A nanobody against a bacterial DUF1841 family protein

Target sequence: MSDSKKRNPQKPYKGVSSALVEGEHSPALQAVLLEAVDNQIAHLNPPEVKATFDRLRSEGFSEEDARRLIGAILVSEVFDILKNDEPYNEARYVAALNRLPKMPWD

Starting nanobody: DVQLQASGGGSVQAGGSLRLSCVASQNISSIKQVGWYRQVPGSQRERVALILFTLTFYAGSVEGRFTISRDNAKNSIYLQMNNLKPEDSAVYYCRARDGSDYWGQGTQVTVSS

Here is the predicted structure of the unmutated complex.
């Protein structure tokens, strides 16, 4: 029946998987990060998140892979903020989004 | 400049609860990073709880007992503190960050055994 159960939820897009695995292994944290990405897209906050999502879609990435790529950038920013007690740096977040699918660590 | 006014501190016995409030002098709904920090005399200020966008994070010592929230309509940031322990005694400071760094004046929490 539905192939919407496809089923490779554990076979992430290659670059995205590495970023998420390196930063976080928790399925619960991944779900929360993806919900945060959805919220940022829905509320244009910052608007560059939706712009990046739309660009990745036009470049051939699936909806889920585009969300996971953006989520990997968000988790990298969160780690830097938590580790170093840094302010959120919107320019840095946007710059990293603009370089997707190339990751900051590549 | 944004000024933050923290309140809700006080003395409570171990196991008790307190709710801290932090009211901003102007609209802070666009500020994506807000948090609560605490400091005991002679120590550095430590982060207790953080909101970044819709994400919340807690120091391990308070996870499960403290809840940070914000109400943008009231320009307020809250910290609900349950099951308080003597080691939670400190001055608690709210913080809002948006390129500038705004701190509340602090509110004392004292938890007795």
């Amino acid at each position: 029946m539905s192939d919407s159960k496809k089923r490779n939820p554990q076979k992430p897009y290659k670059g995205v998987s590495s970023a998420l695995v390196e930063g976080e292994h928790s399925p619960a944290l991944q779900a929360v990060l993806l919900e945060a990405v959805d919220n940022q897209i829905a509320h244009l906050n910052p608007p560059e998140v939706k712009a990046t999502f739309d660009r990745l879609r036009s470049e051939g990435f699936s909806e889920e892979d585009a969300r996971r790529l953006i989520g990997a950038i968000l988790v990298s920013e969160v780690f830097d903020i938590l580790k170093n007690d840094e302010p959120y740096n919107e320019a840095r977040y946007v710059a990293a989004l603009n370089r997707l699918p190339k990751m900051p660590w590549d | 400049d944004v000024q933050l006014q923290a309140s809700g501190g006080g003395s409570v016995q171990a196991g008790g609860s307190l709710r801290l409030s932090c009211v901003a002098s102007q609209n802070i709904s666009s500020i994506k990073q807000v948090g609560w920090y605490r400091q005991v005399p002679g120590s550095q200020r430590e982060r207790v709880a953080l909101i970044l966008f819709t994400l919340t994070f807690y120091a391990g010592s308070v996870e499960g007992r403290f809840t940070i929230s914000r109400d943008n309509a009231k320009n307020s940031i809250y910290l609900q503190m349950n099951n308080l322990k003597p080691e939670d005694s400190a001055v608690y400071y709210c913080r809002a960050r948006d390129g500038s760094d705004y701190w509340g004046q602090g509110t004392q929490v004292t938890v007795s055994s």

Residues are numbered sequentially along each chain, not by an antibody scheme. Every structure and outcome here reflects a computed picture of the interface rather than a laboratory measurement.

The starting design lays CDR2 against a largely hydrophobic, helical surface. Binder L52 and F57 meet target V78, L55 sits among target V32, L33 and A36, and F53 reaches target Y88. Beside this patch, binder Y37, R47, R95 and R97 surround target D85, while K32 and Q33 of CDR1 make polar contacts nearby. Each trial alters the binder and is compared with the parent, the best design so far.

Trial 1. Think of L55F, in CDR2, as a large downgrade to predicted binding. Leucine nestles against target V32, L33 and A36, whereas the phenylalanine variant cannot be placed reliably. A rigid ring is probably too bulky for this site.

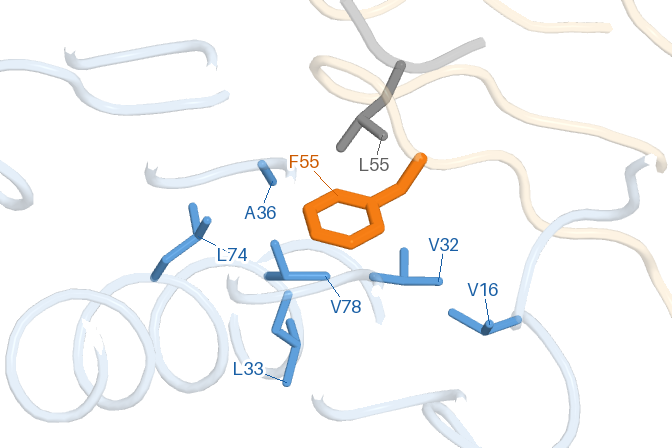
L55F near target V32, L33 and A36, with the old side chain gray, the new one orange and target residues blue. Throughout, dashed lines are the polar contacts of just the one model drawn; the text goes by what most predictions agree on, which may be fewer bonds.

Trial 2. K32I with L55I makes predicted binding much weaker. I55 keeps leucine's partners, but I32 retains only target Y88, losing lysine's hydrogen bond to target N45 and salt bridge to E90. The binder shifts, and its L52 and F53 lose contacts too. The missing polar bonds are a plausible cause, although neither substitution is isolated.

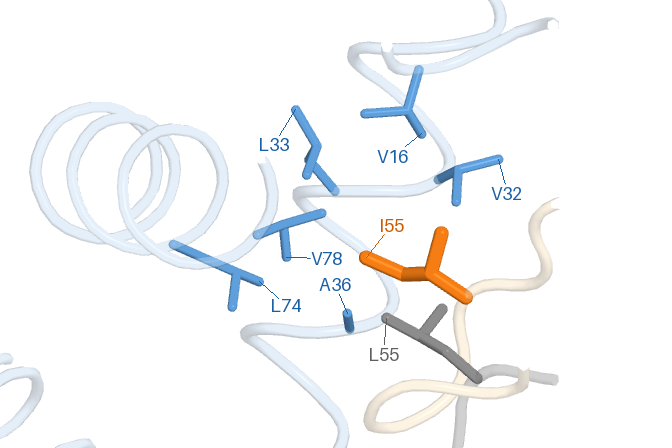
L55I near target V32, L33 and A36.

Trial 3. F53T, in CDR2, is expected to make the nanobody bind far worse. Phenylalanine lies against target Q40, P46, Y88 and Y93; with threonine, no dependable pose emerges. A short, polar side chain presumably covers too little of this partly aromatic surface.

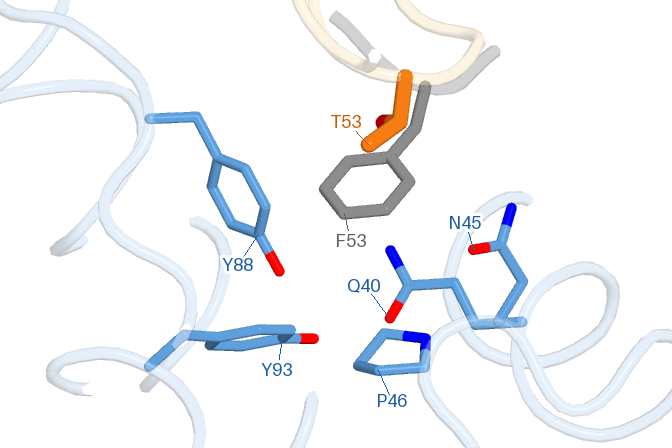
F53T, overlaid on the parent's pose, near target Q40, P46, Y88 and Y93.

Trial 4. The predicted outcome of L55M with T56L is an improvement. Flexible methionine keeps target V32 and A36, gives up L33 and reaches L74 and V78. T56 has no lasting contact, but L56 forms a backbone-to-backbone hydrogen bond with target V16. Either substitution could be responsible, and both enter the parent.

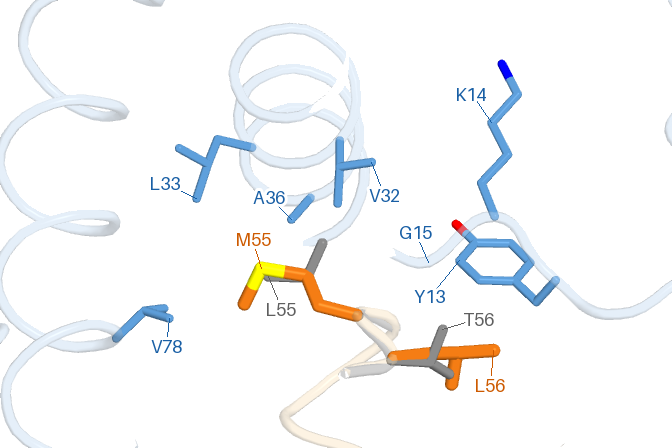
L55M and T56L, with the old binder overlaid on the new pose, near target K14, V32, A36 and V78.

Trial 5. The T54D variant is predicted to perform far worse than the parent. Threonine, in CDR2, rests against target N39, and aspartate leaves the binding mode unresolved. Partly burying a negative charge with no positive partner is the likely cost.

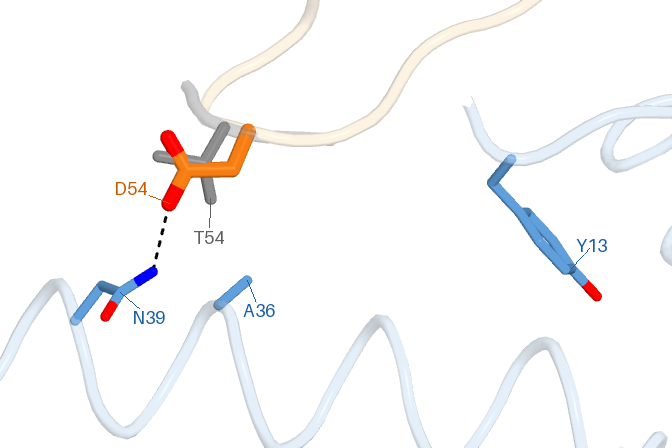
T54D near target Y13, A36 and N39.

Trial 6. Think of F57Y with A59L as a downgrade in modelled binding. In the parent, F57 touches target V16, V21, V78 and L82, while Y57 keeps only L82. A59 grazes target S18, and L59 finds no stable partner. Binder M55 also loses target V32, although K32 leans more on target N45. The added hydroxyl may suit this greasy pocket poorly, but A59L could contribute.

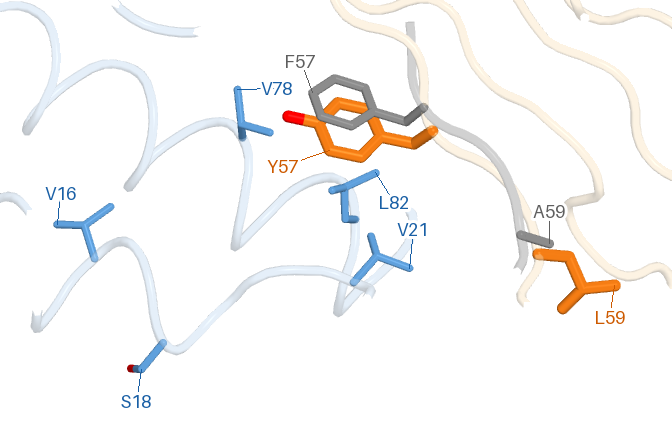
F57Y and A59L near target V16, S18, V21, V78 and L82.

Trial 7. F53L with R97L makes predicted binding stronger. L53 keeps target Y88 but releases N45 and P46. In CDR3, L97 keeps target P87 while giving up arginine's salt bridge to D85 and backbone hydrogen bonds to D85 and E86. These contacts do not explain the gain, though they suggest that neither the ring nor this arginine is essential. Both substitutions are carried forward.

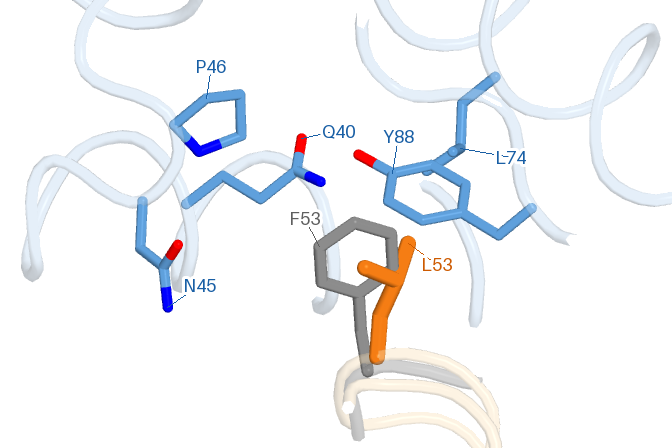
F53L near target N45, P46 and Y88.

Trial 8. L50I with R95M is expected to make the nanobody bind far worse. In the parent, L50 of CDR2 only brushes target I81 and L82, while R95 of CDR3 forms a salt bridge with target D85. The variant has no convincing placement. Losing that charge pair may matter, but L50I cannot be excluded.

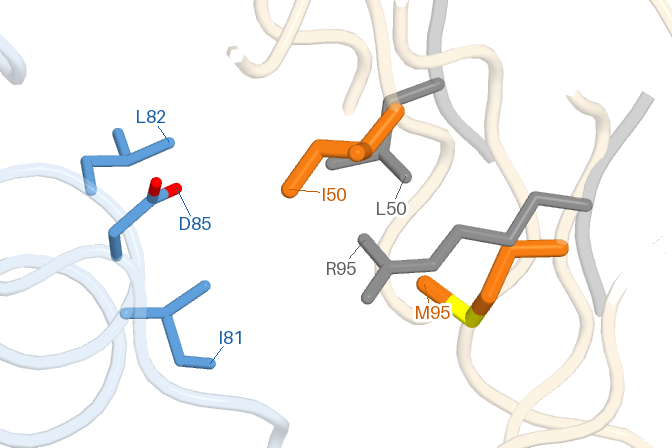
L50I and R95M near target I81, L82 and D85.

Trial 9. The computed outcome of L50I with T54Y is a large loss. I50 skims only target L82. Where threonine lightly touches target A36 and N39, tyrosine spreads across Y13, N39, Q40, H43 and N45, hydrogen bonding to N45. Binder L53 gains target Y93, while Y37 loses its packing against target D85. The contacts leave the loss unexplained, and a broader footprint need not score as a better fit.

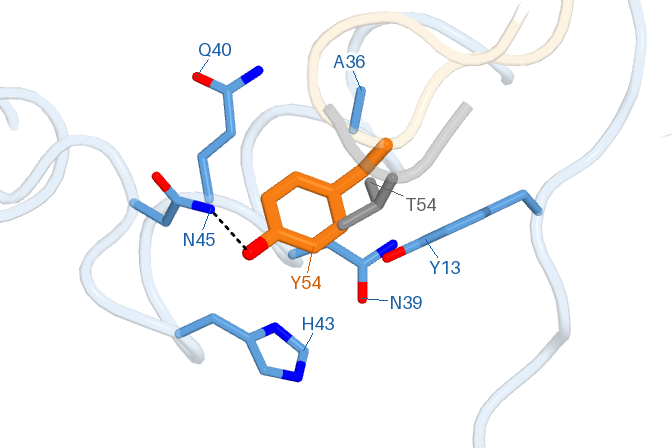
T54Y near target Y13, N39, Q40, H43 and N45.

Trial 10. The variant with L52K and R95Y is predicted to perform far worse than the parent. L52 sits against target V78, I81 and Y88, but the variant adopts a different pose, with K52 beside target M103. Y95 has no regular partner in place of the salt bridge to target D85. Either a charge in the hydrophobic patch or the missing bridge could dislodge the binder.

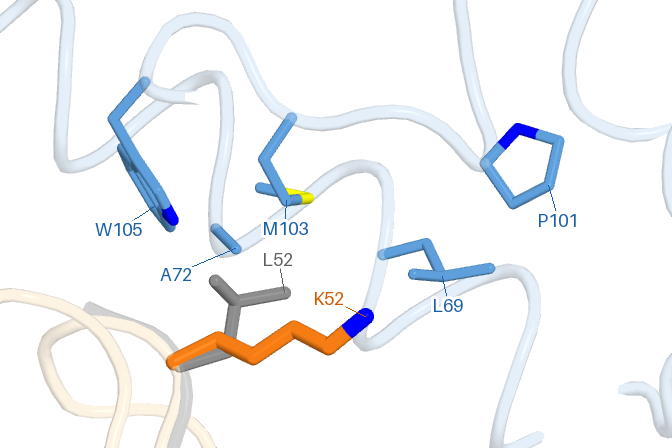
L52K, with the old binder overlaid on the new pose, near target P101, M103 and W105.

Trial 11. Think of Y58W, at the end of CDR2, as an upgrade to predicted binding. Tyrosine scarcely reaches target P12. Tryptophan lies along the target strand G15, V16 and S17, and its backbone hydrogen bonds with V16 and S18. Binder I51 and T54 gain target Y13, and L56 adds a backbone bond to target K14. The larger ring seems to steady this segment for strand-like pairing, and W58 joins the parent.

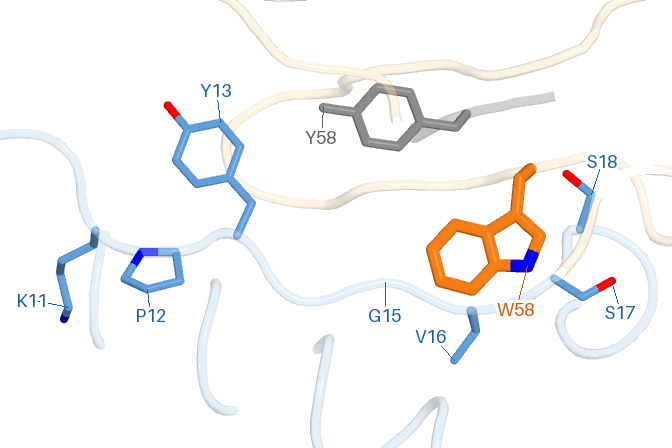
Y58W near target P12, G15, V16, S17 and S18.

Trial 12. Q33M with M55F makes predicted binding much weaker. In the parent, Q33 touches target P87 and hydrogen bonds to the backbone of E86 and Y88, which a methionine side chain cannot do comparably. M55 fits among target V32, A36, L74 and V78. The variant yields no trustworthy pose. F55 also fares badly alone in trial 1, so the cost of Q33M is uncertain.

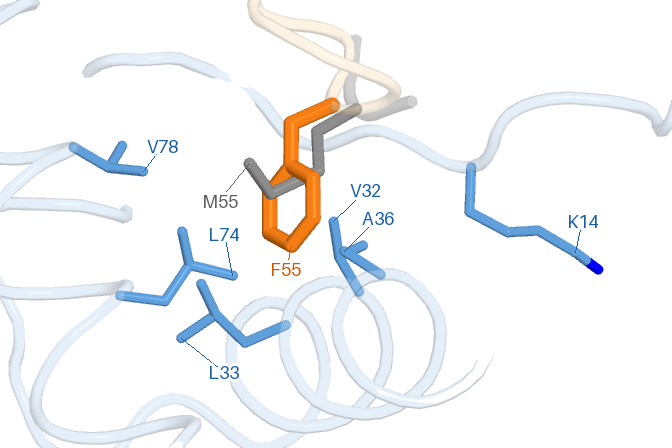
M55F, overlaid on the parent's pose, near target V32, A36, L74 and V78.

Trial 13. I51P with L52D is expected to make the nanobody bind far worse. The parent's I51 meets target Y13 and its L52 meets target V78, I81 and Y88, but the variant cannot be positioned with confidence. Proline may distort CDR2, aspartate brings charge to a nonpolar surface, and their effects are not separated.

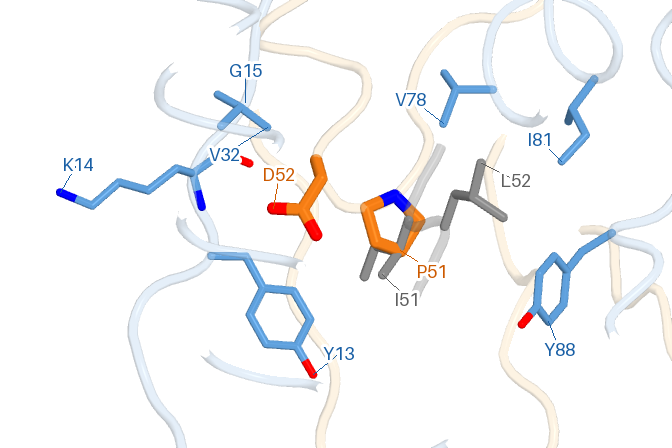
I51P and L52D, overlaid on the parent's pose, near target Y13, V78, I81 and Y88.

Trial 14. The predicted outcome of K32M with F57L is a loss. M32 only grazes target N45, without lysine's hydrogen bond, its salt bridge to target E90 or its contact with Y88. L57 keeps target L82 but no longer reaches V16, V21 or V78. Binder Y37 and L52 also lose some packing. Both the missing charge and an underfilled pocket may contribute.

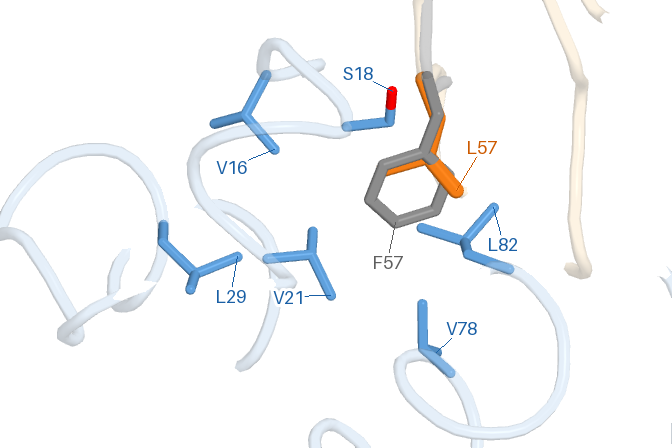
F57L near target V16, V21, V78 and L82.

Trial 15. The variant with Q33E and F57S is predicted to perform far worse than the parent. The binder settles differently: E33 leaves target E86, P87 and Y88 for G15, V16 and S17, while S57 trades the hydrophobic pocket for a backbone hydrogen bond to target N39. Glutamate may be repelled by the acidic loop, and serine is probably too small for the pocket.

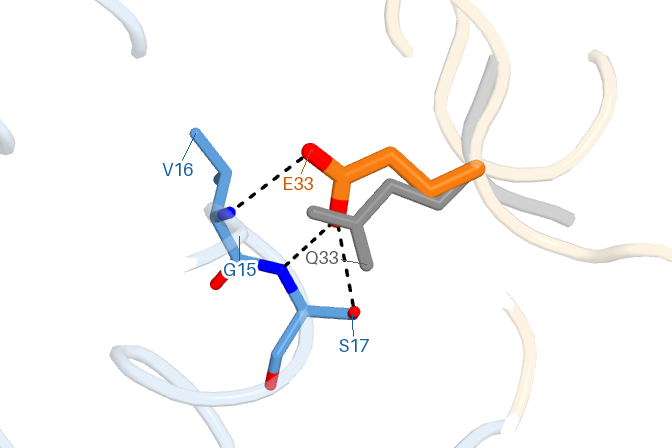
Q33E, with the old binder overlaid on the new pose, near target G15, V16 and S17.

Trial 16. Think of T54A as a neutral substitution for predicted binding. Alanine keeps target Y13 and loses N39, while binder M55 exchanges target V78 for L33. Threonine's hydroxyl appears dispensable, so small and uncharged may be enough here. The parent keeps T54.

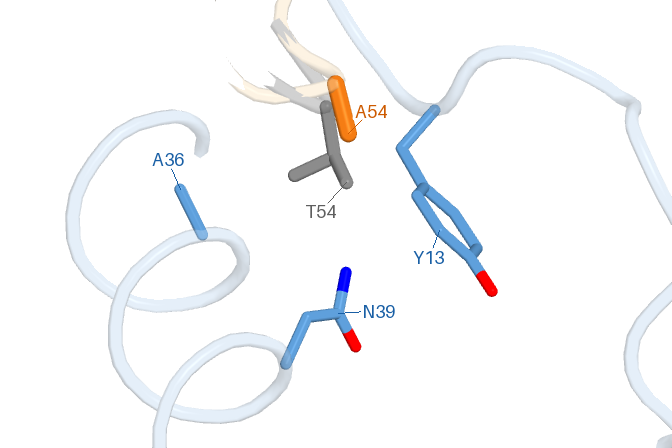
T54A near target Y13, A36 and N39.

Trial 17. L52R makes predicted binding much weaker. With arginine replacing the leucine that meets target V78, I81 and Y88, no credible pose is found. This lone substitution supports the inference from trials 10 and 13 that the site rejects charged side chains.

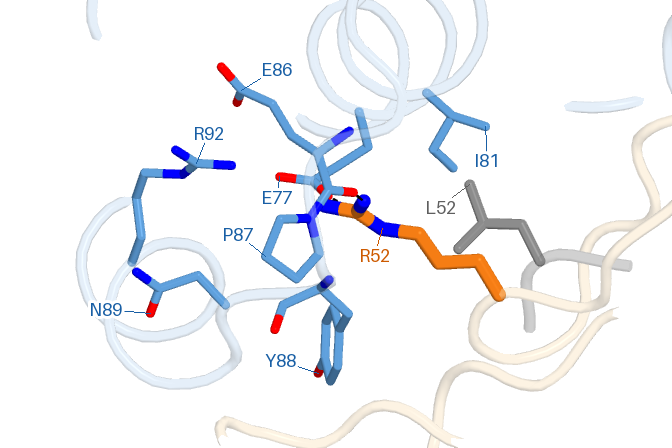
L52R near target I81, E86, P87 and Y88.

The best design comes from trial 11 and carries F53L, L55M, T56L, Y58W and R97L. It is predicted to bind far better than the start, with a confidently modelled interface.

Final nanobody: DVQLQASGGGSVQAGGSLRLSCVASQNISSIKQVGWYRQVPGSQRERVALILLTMLFWAGSVEGRFTISRDNAKNSIYLQMNNLKPEDSAVYYCRALDGSDYWGQGTQVTVSS

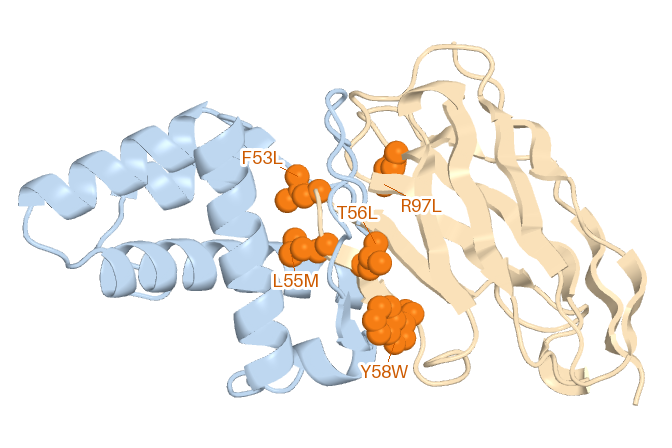
The final complex, with the target pale blue, the binder pale orange and side chains that differ from the start as orange spheres.

For this target, the predictions favor a hydrophobic CDR2 fitted to the helices. Binder position 52 suits leucine against target V78, I81 and Y88, and 53 accepts leucine or phenylalanine. Position 55 suits a flexible aliphatic chain such as methionine, and 57 appears to prefer phenylalanine. Tryptophan at 58 is the only substitution that improves the prediction on its own, and the backbones of 56 and 58 pair with the target around V16. Position 54 does best small and uncharged.

At the polar edge, the predictions favor keeping binder K32 for target N45 and E90, Q33 for the target's loop backbone, and R95 for target D85, although each is only ever replaced alongside another residue. Framework Y37 and R47 also hold target D85 but are untested, and 97 can be leucine. The choices to avoid are charge at 52, threonine at 53, aspartate at 54 and phenylalanine at 55, with more tentative warnings against isoleucine at 50 and smaller or more polar residues at 57.